Side chains at the interface of a minibinder and peptide deformylase

The surface covered on the peptide deformylase of Propionibacterium acidifaciens consists of a pocket, lined by helix, strand and loop residues, and a neighboring region of mixed nonpolar and charged side chains. The binder, a helical protein of 66 residues, places its C-terminal tail in the pocket and lays its first helix alongside. All structures here are computed, and every effect on binding is a prediction drawn from them, not a measurement.

Target sequence: MRCRPRPPRVGIEQEEQMRSPAEWATTGNLLRITRWDEPVMSSPTRPVTDFGDELHQLVADMFRTMAAADGVGLAAPQIDSDLSIFVFNCPDADGRLIHGIVCNPVVTLPEGKDRRLVSEQEGCLSWPGAYQQLARPDFAICEGQDEDGEPVRVEGTGLLARCLQHETDHLHGTVFGDRLSKRSRRRLDEEKERLAPLYPDDWPIHPKRTAGEVDGR

Starting binder sequence: MMNEEELKKAAKVLIRTIEEMLEQPEMYSEFKQKILRELLEALNSATSEEELRDAYEKYYPFLRRF

This is the structural model for those sequences.
């Protein structure tokens, strides 16, 4: 289901305007995923202002690359782009797989008595294979524009709430490792180093290796 | 730790997610597809709270990659 809170148009059926993640990926390029310490990942992004063919190609590339990496979300800095956009294909609290494209996102979180934190394992494709526990609010509203510049609003629950916060952080130059305690960050970085021989520098263009492939080759 | 009723509810949610993912198999590697099918079978075939909990917890982190 694609989250697009906009009025219906005369003569246009909703599903003719909506392209699935798989349909987007068909014309995408498979690109390398950046690591957390690359400069693009710690820099703020610039707004999307041109909603034309170049943006649409970027979206296709993001969905293809996210699929190859088995991710449920991907932000443009993770494929070395400085544009303020992320894509997702992520379950909500009811188990429904929700997909979307959000340009220029702004996240609103609950405050005061409505604020509930959930501490769960979180992974990032820019720390390939590594996970660490992180507490985040269990509800998020993300607003921005779709790939055509039309307003979009996504209400996130469950994993989707975490996804919206994680991907929007990337667009401000924040990686989830920055939100960890010193001890948890050390564990995350140690796990990444242990797994590093399995992930080529150009992963996922070249797939994850097995232990035998790194031994003498 | 979830009680039995919470676990059953969470398992139903996870089953729904896996079924929807497997409707779009091209969005996942062959390895992930295999893991999703194994998890789905384990969740559906569990006959005790312990079996259900083990299946649920084995793959919980697998779905959390951003």
């Amino acid at each position: 289901m694609r989250c697009r809170p906009r009025p219906p148009r005369v003569g246009i059926e909703q599903e003719e305007q909506m392209r699935s993640p798989a349909e987007w990926a068909t014309t995408g390029n498979l690109l390398r995923i950046t690591r957390w310490d690359e400069p693009v990942m710690s820099s703020p992004t610039r707004p999307v202002t041109d909603f034309g063919d170049e943006l649409h190609q970027l979206v296709a590339d993001m969905f293809r690359t996210m699929a190859a990496a088995d991710g449920v979300g991907l932000a443009a800095p993770q494929i070395d782009s400085d544009l303020s956009i992320f894509v997702f294909n992520c379950p909500d609290a009811d188990g429904r797989l929700i997909h979307g494209i959000v340009c220029n996102p702004v996240v609103t979180l609950p405050e005061g008595k409505d604020r509930r934190l959930v501490s769960e394992q979180e992974g990032c494709l820019s720390w390939p294979g590594a996970y660490q526990q992180l507490a985040r609010p269990d509800f998020a509203i993300c607003e921005g524009q779709d790939e055509d510049g039309e307003p979009v609003r996504v209400e996130g629950t469950g994993l989707l709430a975490r996804c919206l916060q994680h991907e929007t952080d990337h667009l401000h130059g924040t990686v989830f490792g920055d939100r960890l305690s010193k001890r948890s960050r050390r564990r995350l970085d140690e796990e990444k180093e242990r797994l590093a021989p399995l992930y080529p520098d150009d992963w996922p263009i070249h797939p994850k290796r097995t232990a035998g492939e790194v031994d003498g080759r | 730790m979830m009680n039995e009723e919470e676990l059953k509810k969470a398992a139903k949610v996870l089953i729904r997610t896996i079924e929807e993912m497997l409707e779009q198999p091209e969005m996942y590697s062959e390895f992930k597809q295999k893991i999703l099918r194994e998890l789905l079978e384990a969740l559906n075939s569990a006959t005790s709270e312990e079996e259900l909990r083990d299946a649920y917890e084995k793959y919980y982190p697998f779905l959390r990659r951003f």

The first trial makes the change R64S in the binder's tail. R64 lies against target E120, Q121 and L159 and forms a salt bridge with E120, while also sitting near target R162. Predicted binding after R64S is better than that of the starting sequence, and the variant becomes the working design. Serine gives up the salt bridge but still touches L159 and keeps the hydrogen bonds to the target backbone at Q121 and G123. Binder P61 also comes to rest on Q121. Removing a bulky positive group near R162 probably outweighs the lost ion pair.

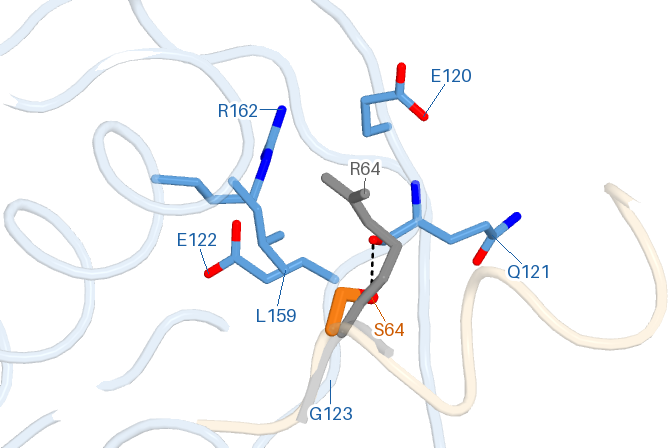
R64S beside target E120, Q121, G123, L159 and R162, with the old side chain gray, the new one orange and target residues blue. Only one of the repeated predictions is pictured each time, with dashes for its possible hydrogen bonds; some don't hold up in repeat predictions, and the text doesn't count them.

The second trial makes K32L in the binder's second helix, where lysine touches target D70 and hydrogen bonds to its backbone. The computed consequence is stronger binding, and the change is kept. Leucine meets D70 without the hydrogen bond, binder R65 now touches D70 too, and binder P61 loses contact with target Y131. A local adjustment of the tail may contribute, but the contacts do not clearly explain the gain.

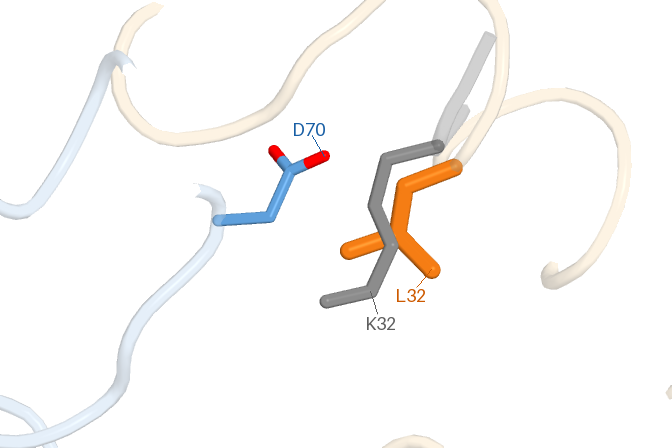
K32L beside target D70.

The third trial makes E20N in the first helix. Binder E20 rests against target R96 and L97 and hydrogen bonds to the L97 backbone. Bearing E20N, the binder is predicted to bind with unchanged strength, so E20 stays. The shorter asparagine still touches L97 but bonds to the backbone of target G95, while binder T17 loses a bond there. Binder P61 regains target Y131, and binder F66 loses its backbone bond to target L125. These exchanges may roughly cancel.

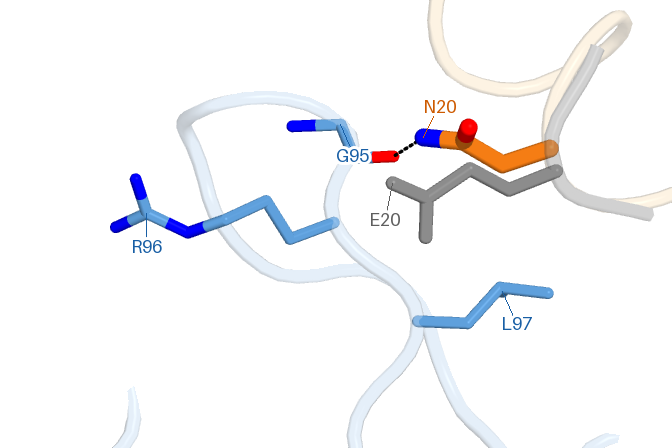
E20N beside target G95, R96 and L97.

The fourth trial makes F62H in the third helix, where phenylalanine only grazes target Y131. With F62H in place, modelled binding stays level, and the change is set aside. Histidine makes equally little contact, which suggests that a more polar ring has little to gain or lose here.

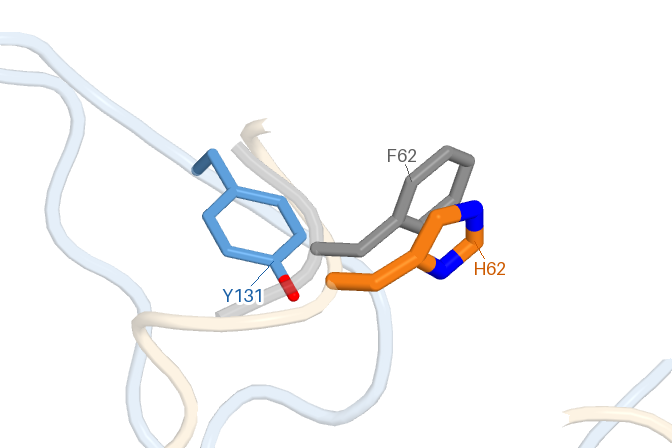
F62H beside target Y131.

The fifth trial combines T17S and L39G. Binder T17, in the first helix, lies against target P91 and hydrogen bonds to target G95 through both side chain and backbone; binder L39, in the second helix, has no steady contact with the target. With both changes, the binder is predicted to outbind the working design, and both are carried forward. S17 keeps the P91 contact but loses the bonds to G95, and G39 remains off the interface. Binder V13 shifts from target D94 to A93, binder Q24 replaces E20 in packing against target L97, and binder Y56 gains a hydrogen bond to target E120. Such scattered effects suggest that the helices settle differently on the target, though neither change can be credited alone.

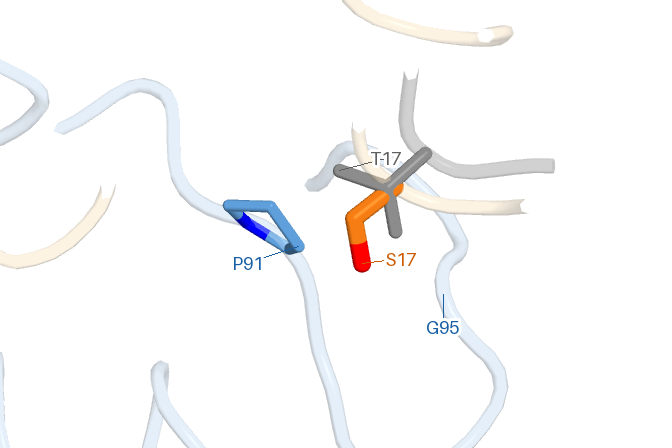
T17S beside target P91 and G95.

The sixth trial makes E20R. The binder's glutamate now leans on target R96 and still bonds to the backbone of L97. Once E20R is made, the predicted interaction is preserved, and the working design keeps E20. Arginine lies against L97 and gives up the hydrogen bond and the R96 contact. Since reversing the charge is tolerated, attraction to R96 probably contributes little.

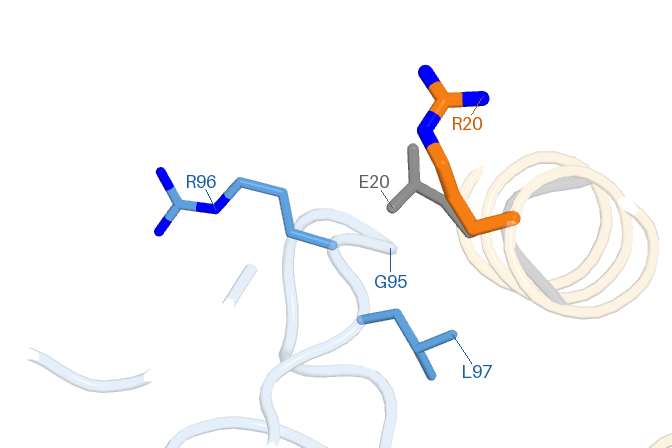
E20R beside target G95, R96 and L97.

The seventh trial makes E26R in the loop after the binder's first helix, where glutamate touches target A22. Computed binding after E26R is on par with that of the working design, which stays as it is. Arginine touches A22 as well. An alanine can meet the aliphatic stem of either side chain, which may explain the indifference to charge.

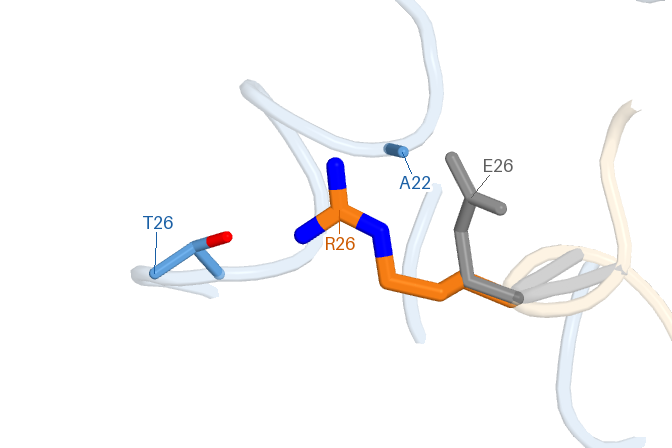
E26R beside target A22 and T26.

The eighth trial makes L32K, returning lysine to the place where leucine rests on target D70. The predicted consequence is preserved binding, and L32 stays. Lysine again touches D70 and bonds to its backbone. The earlier advantage of leucine does not show in a binder carrying T17S and L39G, so it seems to depend on the rest of the sequence.

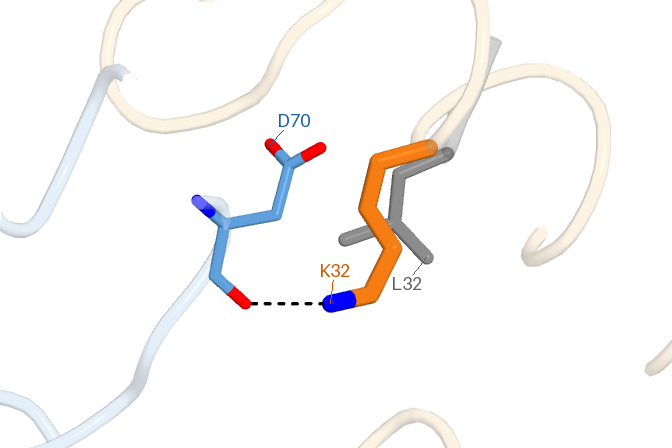
L32K beside target D70.

The ninth trial makes L32Y, putting an aromatic ring in place of the same leucine against target D70. Bearing L32Y, the binder is expected to bind about as strongly as before, and the change is not kept. Tyrosine holds the D70 contact, binder R65 reaches target L125, and the backbone of binder F66 bonds to target H166. There appears to be room for a larger side chain, with no net benefit from the added contacts.

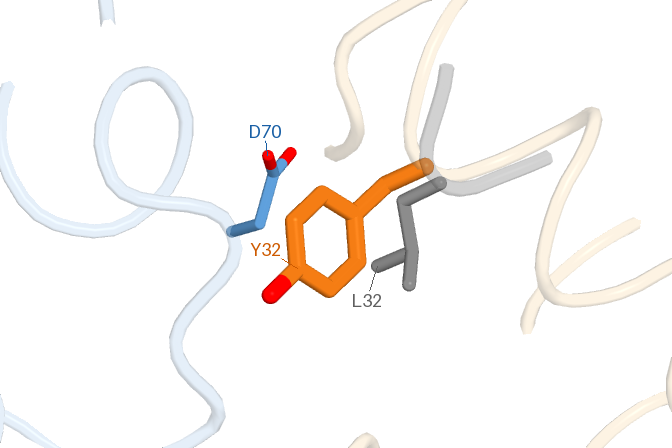
L32Y beside target D70.

The tenth trial combines Y28L and L32R. Binder Y28, in the loop before the second helix, hydrogen bonds to target N89, while L32 touches target D70. With both in place, predicted binding stays level, and neither is retained. L28 cannot make the bond to N89 and only brushes D70, whereas R32 lies against D70 and bonds to its backbone, as lysine does. Either both changes matter little or one offsets the other.

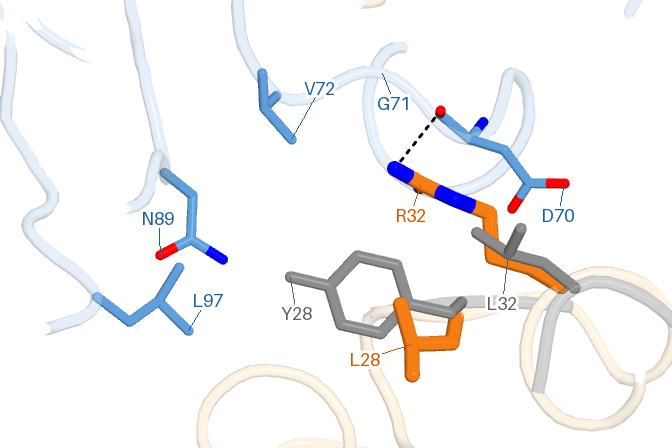
Y28L and L32R beside target D70, G71, V72, N89 and L97.

The eleventh trial makes F62M, replacing the ring that skims target Y131 with a flexible nonpolar chain. With F62M in place, the modelled binder appears to match the working design, which keeps F62. Methionine scarcely reaches Y131 either, consistent with a position at the margin of the interface.

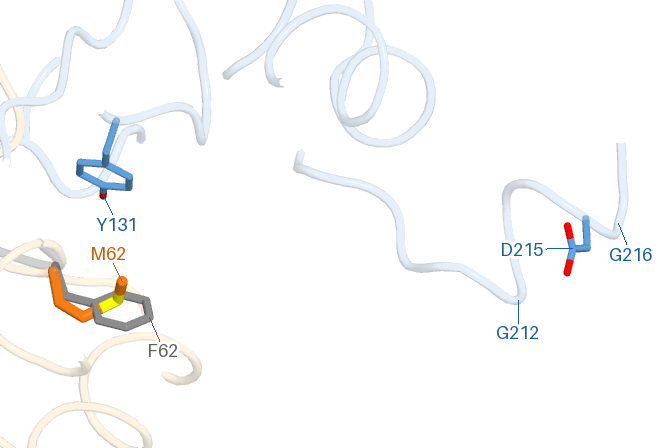
F62M with target Y131, G212, D215 and G216.

The twelfth trial combines F31M and R65M. Binder F31, in the second helix, has no lasting target contact. Binder R65, in the tail, lies against target D70 and Y131, hydrogen bonds to Y131, and pairs backbone to backbone with target V72. Once both changes are made, the computed interaction is preserved, and the working design stands. M65 keeps the V72 bond but turns toward target G123 and G129, M31 touches target K208, and binder P61 loses its backbone bond to Y131. The backbone bond at position 65 may matter more than the charge, although M31 could be compensating for a loss.

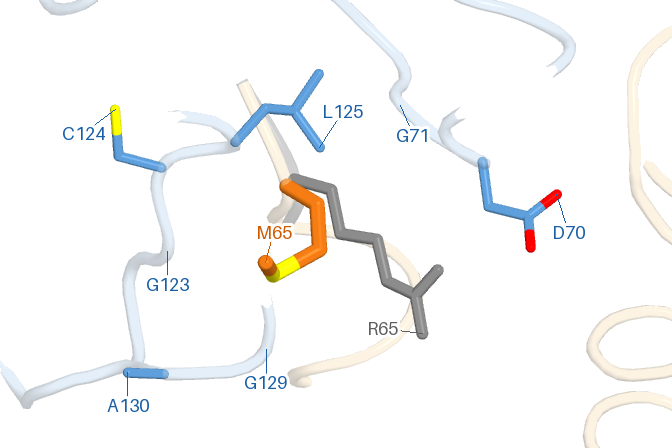
R65M beside target D70, G123, L125 and G129.

The thirteenth trial makes E20S, shortening the binder side chain that touches target R96 and bonds to the L97 backbone. Predicted binding after E20S is on par with that of the working design, so E20 remains. Serine bonds to the backbone of target G95 instead. Glutamate, asparagine, arginine and serine each find some contact along this target strand, which may be why none stands out.

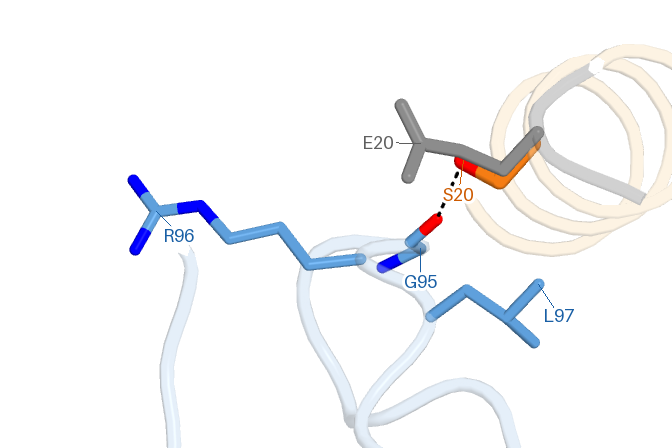
E20S beside target G95, R96 and L97.

The fourteenth trial repeats F62H, now in the presence of T17S and L39G, with binder F62 still in glancing contact with target Y131. The modelled consequence is preserved binding, and F62 is retained. Histidine again hardly meets Y131, so the position seems to remain peripheral.

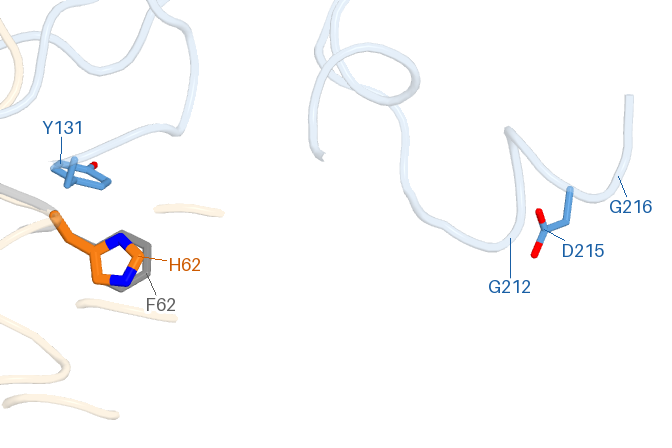
F62H with target Y131, G212, D215 and G216.

The fifteenth trial combines S17E and R65N. Binder S17 sits against target P91, while binder R65 touches target D70 and Y131 and hydrogen bonds to Y131 and the V72 backbone. Bearing both changes, the binder is predicted to bind far less strongly, and neither is kept. The computation cannot place it reliably on the target, so no new contacts can be described. Glutamate may be too large or too charged for the space beside P91, and asparagine may be too short to pack as arginine and methionine do. Either change, or both, could be responsible.

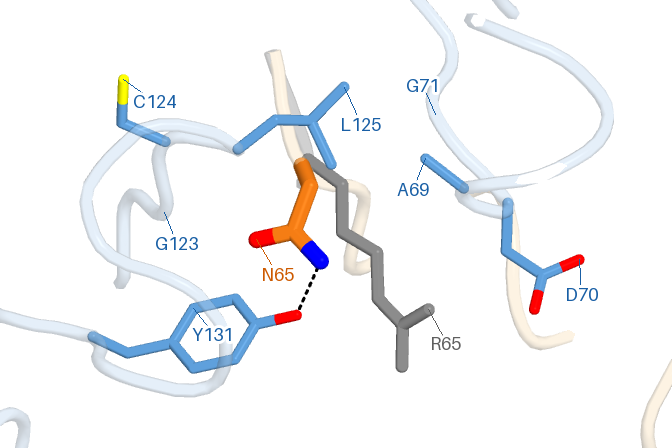
R65N with target A69, D70, G123, L125 and Y131.

The best design overall is the one from the fifth trial, carrying T17S, K32L, L39G and R64S. Its predicted binding is far better than that of the starting sequence, and its interface is modelled with confidence.

Final binder sequence: MMNEEELKKAAKVLIRSIEEMLEQPEMYSEFLQKILREGLEALNSATSEEELRDAYEKYYPFLSRF

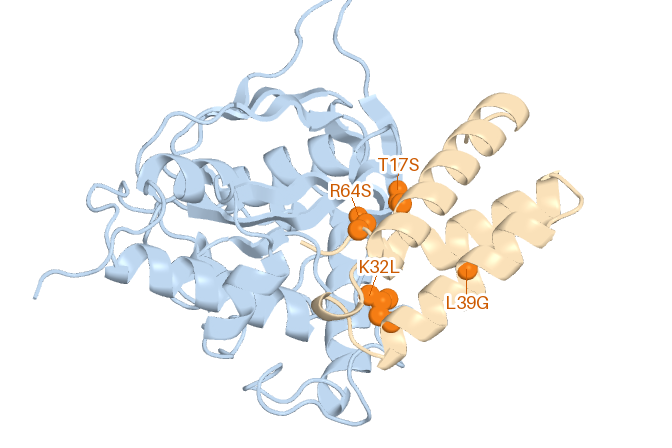
The whole final complex, with the target pale blue, the binder pale orange and the side chains that differ from the start as orange spheres.

The predictions favor a binder whose tail hydrogen bonds through its backbone to target V72, G123 and L125, and whose terminal F66 fills the pocket among target V72, E122, L159, R162, C163 and H166. Around this anchor, binder Y56, Y60 and P61 cover target E120, Q121 and Y131, binder M21 and M27 offer nonpolar surface to target L97, P21, A22 and A67, and binder Q24 and S29 hydrogen bond to target N89 and D70. None of these side chains, F66 included, is varied, so their case rests on modelled contacts alone.

Among the varied binder positions, the predictions favor a small neutral serine over arginine at 64, near target R162, and serine at 17 together with glycine at 39. Leucine is a sound choice at 32, though other long or large side chains match it in the final design, and positions 20, 26 and 62 accept every replacement tried. A long side chain, arginine or possibly methionine, appears to suit position 65. The combination to avoid, on these predictions, is a larger acidic residue at 17 with a short polar one at 65.